# Fitting a nanobody to the helices of an HPt domain

How does a binder cover a surface that is both greasy and charged? Hydrophobic side chains favor burial, while charged ones are costly to strip of water unless they find a partner. That was the problem posed by this largely helical site on an HPt domain-containing protein from unclassified Acidobacteriota.

The target sequence was: MVTERRVWQRAEALRRLGGDEELLRELCQIFLEESPKLLQKLRQAVVYGDPEAALQAAHCLKGELSYLGAGKASQIARQLQDMADDKDLSQAAEKLAFLERELANLHCAMKDSAGMLR

The starting nanobody was: QVQLQESGGGLVQAGSSLRLACAATGSINDDYAVGWYRQAPGKQRGMVAIILTPRFIYYADSVKGRFTISRDNAKNTVYLQMNSLKPEDTATYYCHADEIRDSRGGISDEQYWGQGTQVTVSS

Co-folded model of the target and the binder:
């Protein structure tokens, strides 16, 4: 199944952490708990047309996603960050919808890796 | 190129507090995961705390509730506030910075280490 490796580069994240499986699991738990709140902030910023709030939320998501090895989702967050930095959110709603779907897939992959989905 | 310098270590009694600082010669903004590791004699170096963003902060179980990591981007400095110190906290504490790149960003992630500061907690 090639699709799940496109969602989450777990091996790359693990190498960054020196092979520490328990640390990776703990960091993923923090992300699973905090990313929905950050996504809600981003959604509100897009809905209200607030580029500064959108910039801050997208920047945080991009960094966290990159750190944990989620390259595809990180690229989508960076595109939203770029839109916000340009103060042009006219196409942000569609990009946000893609990010939300990709984050849902990522959350499932992380939960499955931790044995939470059974 | 980033160079990291720790300060604030020392000899204290159990129950005391110390504040470590990690000053960088280059910018260590939110594109860096910054953390503290510690190593006691005869032990492997272990993670103590990591800060990536204001809401993405990790603490090892042994220090949770007692230690607080914080970042001041304007000063290029990361702090570790250590409260309720115990003899088992005795170690050399190292600052670590890990530059984060997205899939476009680069060939390799750069990691930087400080030289360490000694913390000794007597009973």
């Amino acid at each position: 199944m090639v699709t799940e490796r496109r969602v989450w580069q777990r091996a790359e994240a693990l190498r960054r952490l020196g092979g520490d499986e328990e640390l990776l699991r703990e960091l993923c738990q923090i992300f699973l708990e905090e990313s929905p709140k950050l996504l809600q902030k981003l959604r509100q910023a897009v809905v209200y047309g607030d580029p500064e709030a959108a910039l801050q939320a997208a920047h945080c998501l991009k960094g966290e996603l990159s750190y944990l090895g989620a390259g595809k989702a990180s690229q989508i967050a960076r595109q939203l960050q770029d839109m916000a930095d340009d103060k042009d959110l006219s196409q942000a709603a569609e990009k946000l919808a893609f990010l939300e779907r990709e984050l849902a897939n990522l959350h499932c992959a992380m939960k499955d890796s931790a044995g939470m989905l059974r | 190129q980033v160079q990291l310098q720790e300060s604030g270590g020392g000899l204290v009694q159990a129950g005391s507090s110390l504040r470590l600082a990690c000053a960088a010669t280059g910018s260590i903004n939110d594109d860096y995961a910054v953390g503290w590791y510690r190593q006691a004699p005869g032990k492997q170096r272990g993670m103590v705390a990591i800060i990536l963003t204001p809401r993405f902060i990790y603490y090892a179980d042994s220090v949770k509730g007692r230690f607080t990591i914080s970042r001041d981007n304007a000063k290029n400095t990361v702090y570790l506030q250590m409260n309720s110190l115990k003899p088992e906290d005795t170690a050399t504490y190292y600052c670590h910075a890990d530059e984060i790149r997205d899939s476009r960003g680069g060939i390799s992630d750069e990691q930087y280490w400080g030289q360490g500061t000694q913390v000794t907690v007597s009973s």

All the structures and binding effects that follow came from computer prediction, and none from a laboratory measurement. Residues are numbered sequentially along each chain, not by an antibody scheme. In each trial, a script made mutations in the best binder so far, which we will call the reference.

## Trial 1: Y58→V and I100→W

The binder's Y58, in CDR2, lay against target L23, E26, L27 and I30, while I100, in CDR3, only grazed G63, S66 and Y67. When valine and tryptophan replaced them, predicted binding declined, and the reference stayed.

W100 packed against target K62, G63 and S66, but V58 no longer reached E26. The shorter side chain may have covered that helix less well, although the tryptophan could share the blame.

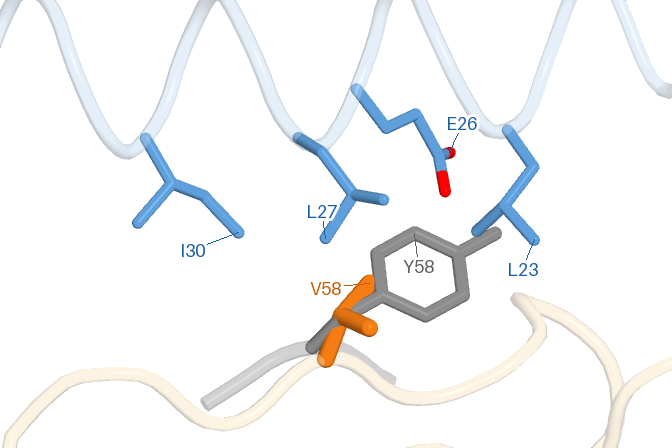
Y58→V beside target L23, E26, L27 and I30, with the old side chain gray, the new one orange and target residues blue. These views use one predicted model apiece and draw its polar contacts as dashes; the description keeps to bonds found in a majority of the models.

## Trial 2: Y58→V and D98→S

The same mutation of Y58 now came with one at CDR3's D98, which formed a salt bridge with target R16. Modelled engagement of the target was reduced, so neither was kept.

V58 again missed E26, and S98 touched R16 without offering a countercharge. The binder's T53 also lost its hold on target C60 and E64. Any of these losses could have mattered.

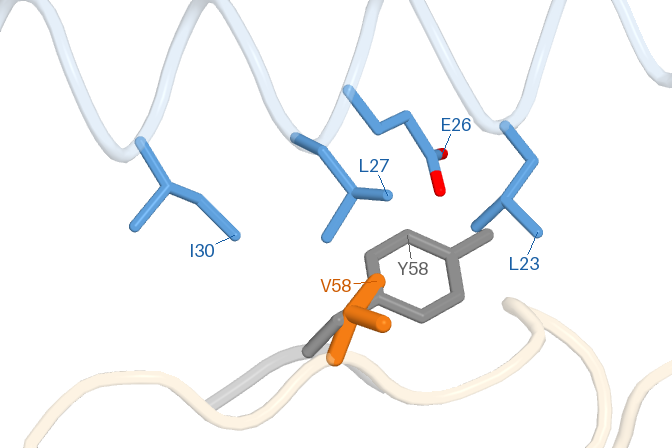
Y58→V with target L23, E26, L27 and I30.

## Trial 3: L52→Y and S103→D

L52, in CDR2, rested on target E64 and Y67, and S103, in CDR3, brushed Q75. With these mutations, expected binding went down sharply, and both were dropped.

Y52 added contact with target G63, but neighboring T53 stopped packing against C60 and E64. D103 merely skimmed target R78. Perhaps the ring was too bulky to let CDR2 settle.

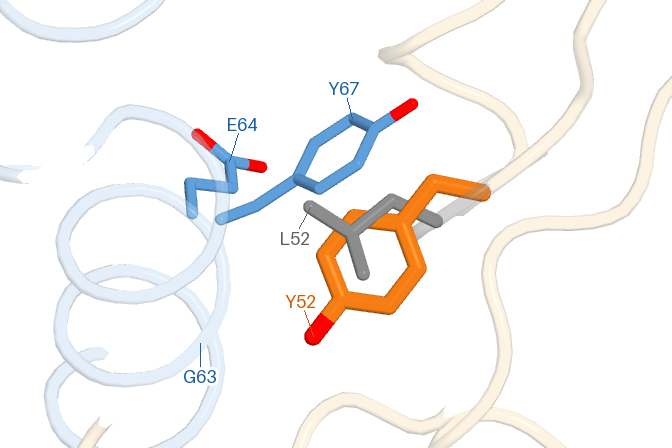
L52→Y with target G63, E64 and Y67.

## Trial 4: F56→M and S103→P

The ring of CDR2's F56 sat among target L27, I30, F31, E64 and L68, whereas S103 was peripheral. Predicted binding after these mutations deteriorated greatly, leaving the reference in place.

M56 kept most of those neighbors but lost F31, and P103 hardly met target G71. A flexible methionine may have filled the space less well than a flat ring, or proline may have strained CDR3.

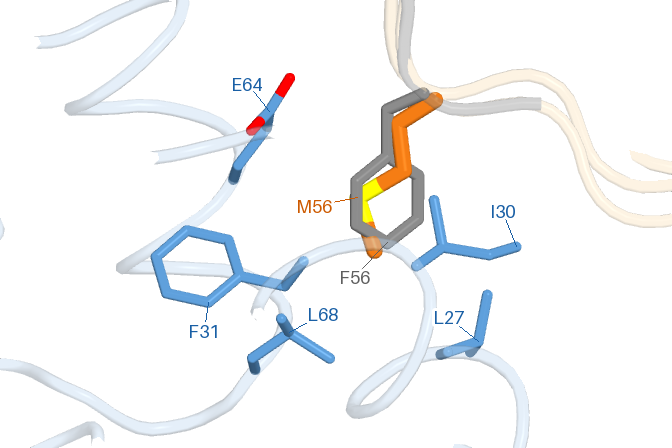
F56→M among target L27, I30, F31, E64 and L68.

## Trial 5: I57→S and R101→L

Both binder residues made only glancing contact, I57 with target I30 and R101 with S66. When the mutations entered the reference, computed binding declined, and they were discarded.

S57 remained marginal, while L101 packed against target K62 and S66. The binder's T53 again lost its packing on C60 and E64. With gains and losses mixed, the contacts gave no clear explanation.

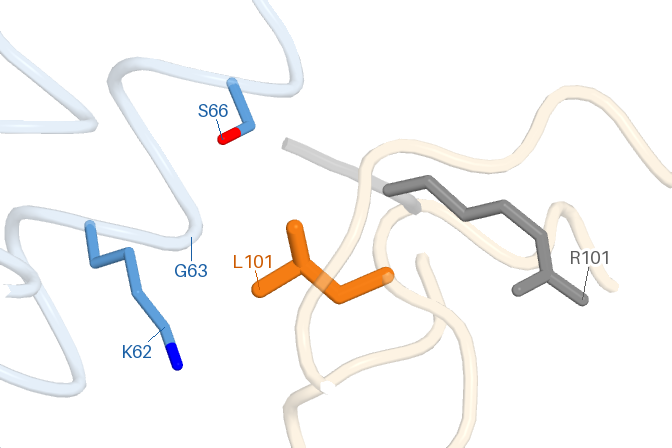
R101→L near target K62, G63 and S66.

## Trial 6: Y58→R and E99→F

Here the binder's Y58, spanning target L23, E26, L27 and I30, changed along with E99, which just reached R16. The predicted effect was a large reduction in engagement, and the reference stood.

R58 formed a salt bridge with E26 and still touched L27, but gave up L23 and I30. F99 found no stable partner, and the binder's F56 lost target F31. The new charge pair probably could not repay the lost hydrophobic packing.

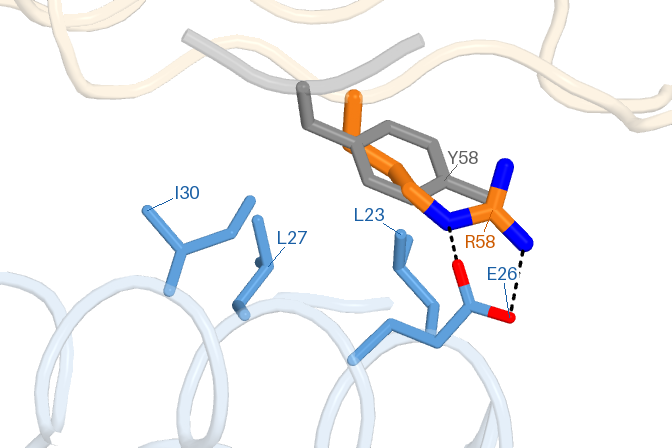
Y58→R beside target L23, E26, L27 and I30.

## Trial 7: D98→E and S103→Y

In CDR3, D98 paired with target R16, and S103 had little more than a touch on Q75. With these mutations, predicted binding went up, and this design became the reference.

E98 kept the salt bridge and also packed against R16, as its extra methylene might allow. Y103 packed against target Q9 and G71 and hydrogen-bonded to Q9 and E12. Nearby, the binder's D102 gained a salt bridge to target K62, and the G106 backbone bonded to E12. The longer side chains seemed to anchor the loop, though neither was tested alone.

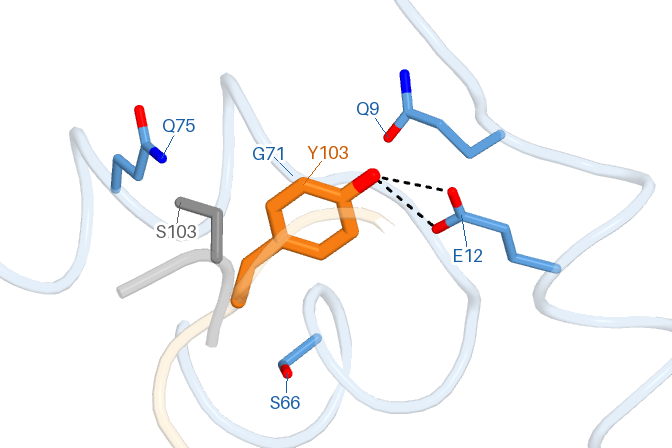
S103→Y with target Q9, E12, S66, G71 and Q75.

## Trial 8: A33→V and I57→M

CDR1's A33 packed against target Y67, and I57 sat at the fringe of I30. Modelled binding after these mutations deteriorated, so they were set aside.

V33 still met Y67, and M57 still only brushed I30. The extra bulk at position 33 found no new partner, but the contacts did not account for the decline.

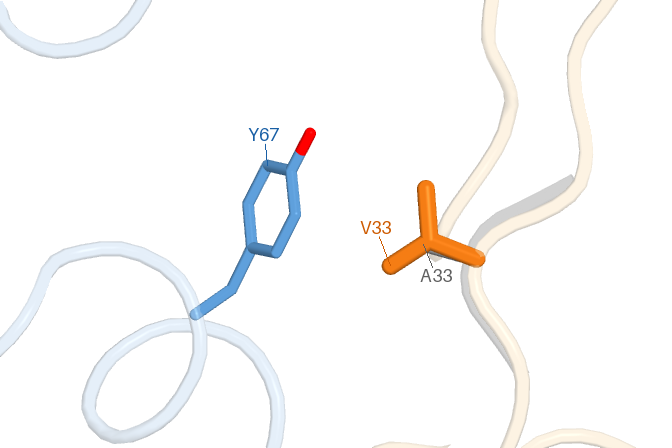
A33→V against target Y67.

## Trial 9: I100→G and D102→L

In the reference, I100 packed against target G63 and Y67, and D102 bridged the positive charges of K62 and R78. When glycine and leucine were introduced, predicted binding declined steeply, and the pair was rejected.

G100 made a backbone hydrogen bond to target S66, and L102 touched G71, but the original packing and salt bridges were gone. The binder's Y103 and G106 also lost their hydrogen bonds to target E12. Removing both a hydrophobic support and a charge probably unseated CDR3.

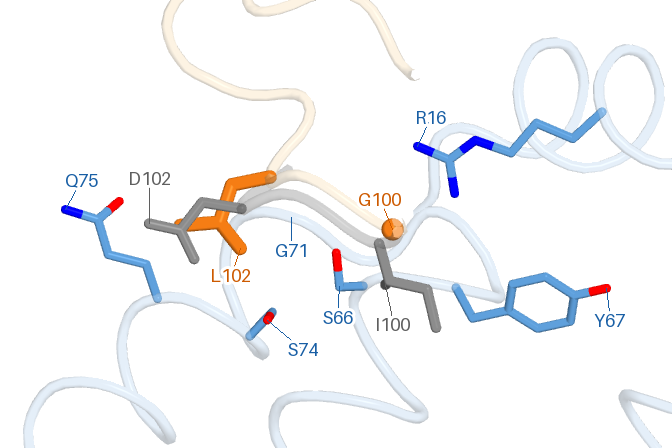
D102→L and I100→G, with the old binder laid onto the new pose, near target R16, S66, Y67, G71, S74 and Q75.

## Trial 10: Y103→N and G106→N

The binder's Y103 engaged target Q9, E12 and G71, while the G106 backbone bonded to E12. Computed engagement was reduced relative to the reference, which was retained.

N103 only grazed target Q75, N106 made no lasting contact, and the binder's D102 lost its bridge to K62. Asparagine can form hydrogen bonds, but it likely lacked the tyrosine's reach. Replacing glycine may also have restricted the loop.

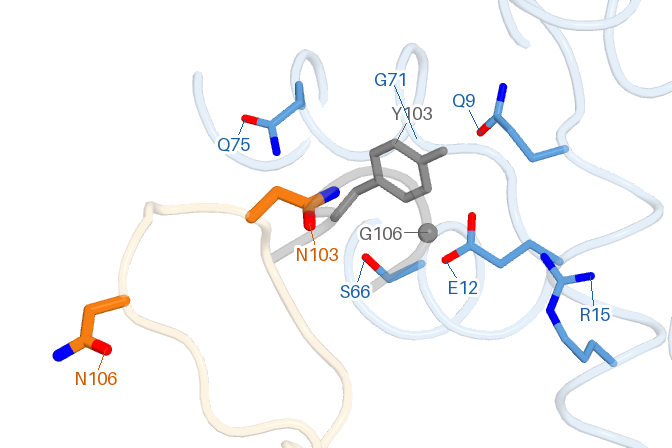
Y103→N and G106→N near target Q9, E12, R15, S66, G71 and Q75.

## Trial 11: I100→V and Y103→Q

These mutations altered I100, which rested on target G63 and Y67, and Y103, which reached Q9, E12 and G71. Expected binding went down, and neither was carried forward.

V100 preserved its predecessor's contacts and added target S66. Q103, however, had no steady partner, and the links from binder D102 to K62 and from G106 to E12 disappeared. That pointed to the missing tyrosine as the likelier cause.

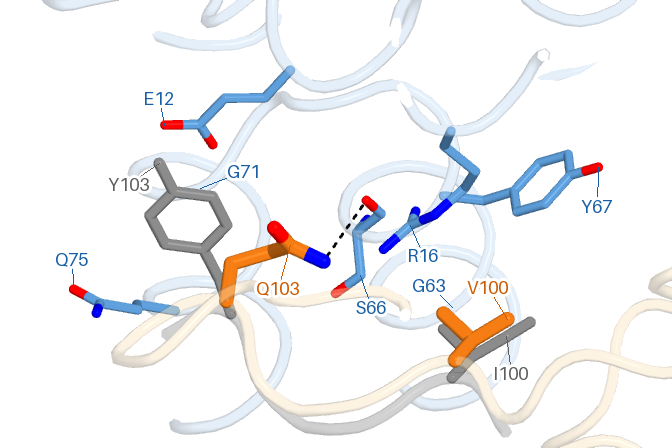
Y103→Q and I100→V near target E12, R16, G63, S66, Y67, G71 and Q75.

## Trial 12: T53→I and G105→Y

CDR2's T53 packed against target C60 and E64 and hydrogen-bonded to E64, while CDR3's G105 lightly touched E12. Predicted binding after these mutations deteriorated severely, so the reference held.

The binder shifted, and neither new side chain kept a stable contact. Its F56 lost target F31, and its D31 lost a hydrogen bond to H59. Isoleucine has no hydroxyl to offer E64, which may explain the shift, though a bulky replacement for glycine could have contributed.

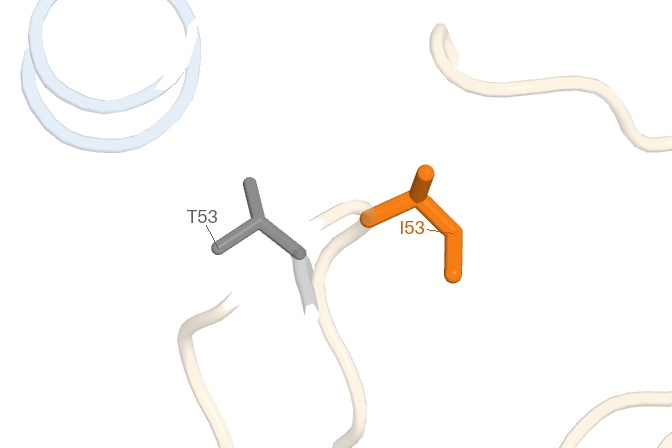
T53→I, with the old binder laid onto the new pose and no target residue close enough to be drawn.

## Trial 13: I50→Y and R55→S

The binder's I50 packed against target Y67. R55 formed a salt bridge with E34, but it also lay against K37 and near K41, both positive like itself. When these mutations were introduced, predicted binding improved, and they joined the reference.

S55 tucked against target L38 and C60, and the binder's L52 regained contact with E64. Y50 only skimmed Y67. Relief from charge repulsion may have outweighed the lost salt bridge, although the serine's share was not isolated.

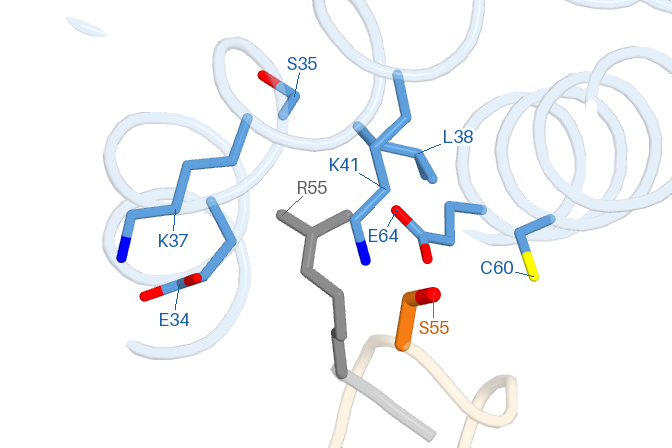
R55→S among target E34, S35, K37, L38, K41, C60 and E64.

## Trial 14: L52→K and Y58→W

L52 sat on target E64 and Y67, while Y58 covered L23, E26, L27 and I30 and now hydrogen-bonded to E26. Modelled engagement was greatly reduced, and both mutations were abandoned.

The prediction gave no reliable placement of the binder, so no new contacts could be read. A buried lysine charge or an oversized ring would each be a plausible cause, but both remained guesses.

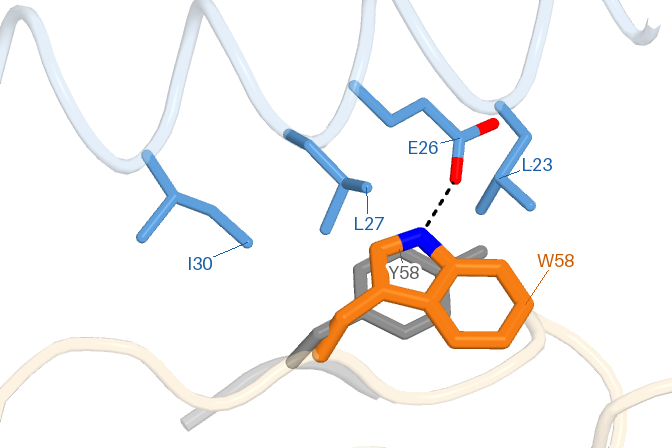
Y58→W with target L23, E26, L27 and I30.

## Trial 15: Y103→S and G105→R

The binder's Y103, lying against target Q9, E12 and G71, returned to serine, and G105, at the edge of E12, became arginine. Predicted binding went down, and the reference was kept.

S103 only brushed target Q75, R105 found no stable partner despite E12's opposite charge, and the binder's G106 lost its bond to E12. As with asparagine and glutamine, a smaller residue at 103 seemed unable to hold this end of the loop.

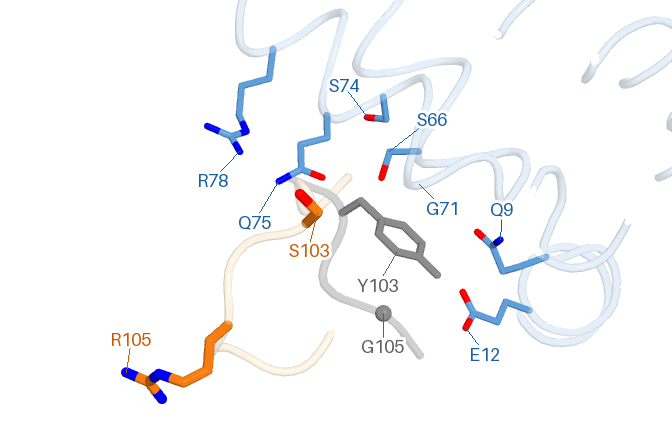
Y103→S and G105→R near target Q9, E12, S66, G71, S74, Q75 and R78.

## What this target asked of a binder

The best design came from trial 13 and carried I50→Y, R55→S, D98→E and S103→Y. It was predicted to bind better than the start, with a confidently modelled interface.

Its sequence was: QVQLQESGGGLVQAGSSLRLACAATGSINDDYAVGWYRQAPGKQRGMVAYILTPSFIYYADSVKGRFTISRDNAKNTVYLQMNSLKPEDTATYYCHAEEIRDYRGGISDEQYWGQGTQVTVSS

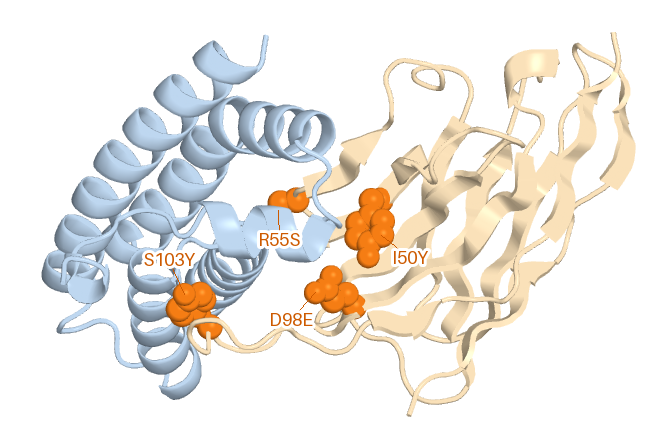
The final complex, with the target pale blue, the binder pale orange and side chains that differ from the start as orange spheres.

Because mutations always came in pairs, each preference is an inference. In CDR2, the predictions favored aromatic coverage of the target's hydrophobic patch, with F56 against L27, I30 and F31, and Y58 spanning L23 to I30 while bonding to E26. Beside these, they favored leucine at 52 against target Y67, threonine's hydroxyl at 53 for E64, and a small, neutral residue at 55 against L38 and C60.

In CDR3, the predictions favored acids facing the target's basic residues, with E98 and D109 at R16, and D102 at K62 and R78. They also favored a hydrophobic residue at 100 against target G63 and Y67, and a tyrosine at 103 long enough to reach Q9 and E12.

They argued against replacing the aromatic anchors, putting bulk or charge at 52, giving up the glycines at 105 and 106, and placing a positive charge near target K37 and K41. A salt bridge appeared worthwhile only where it neither cost hydrophobic packing nor brought like charges together.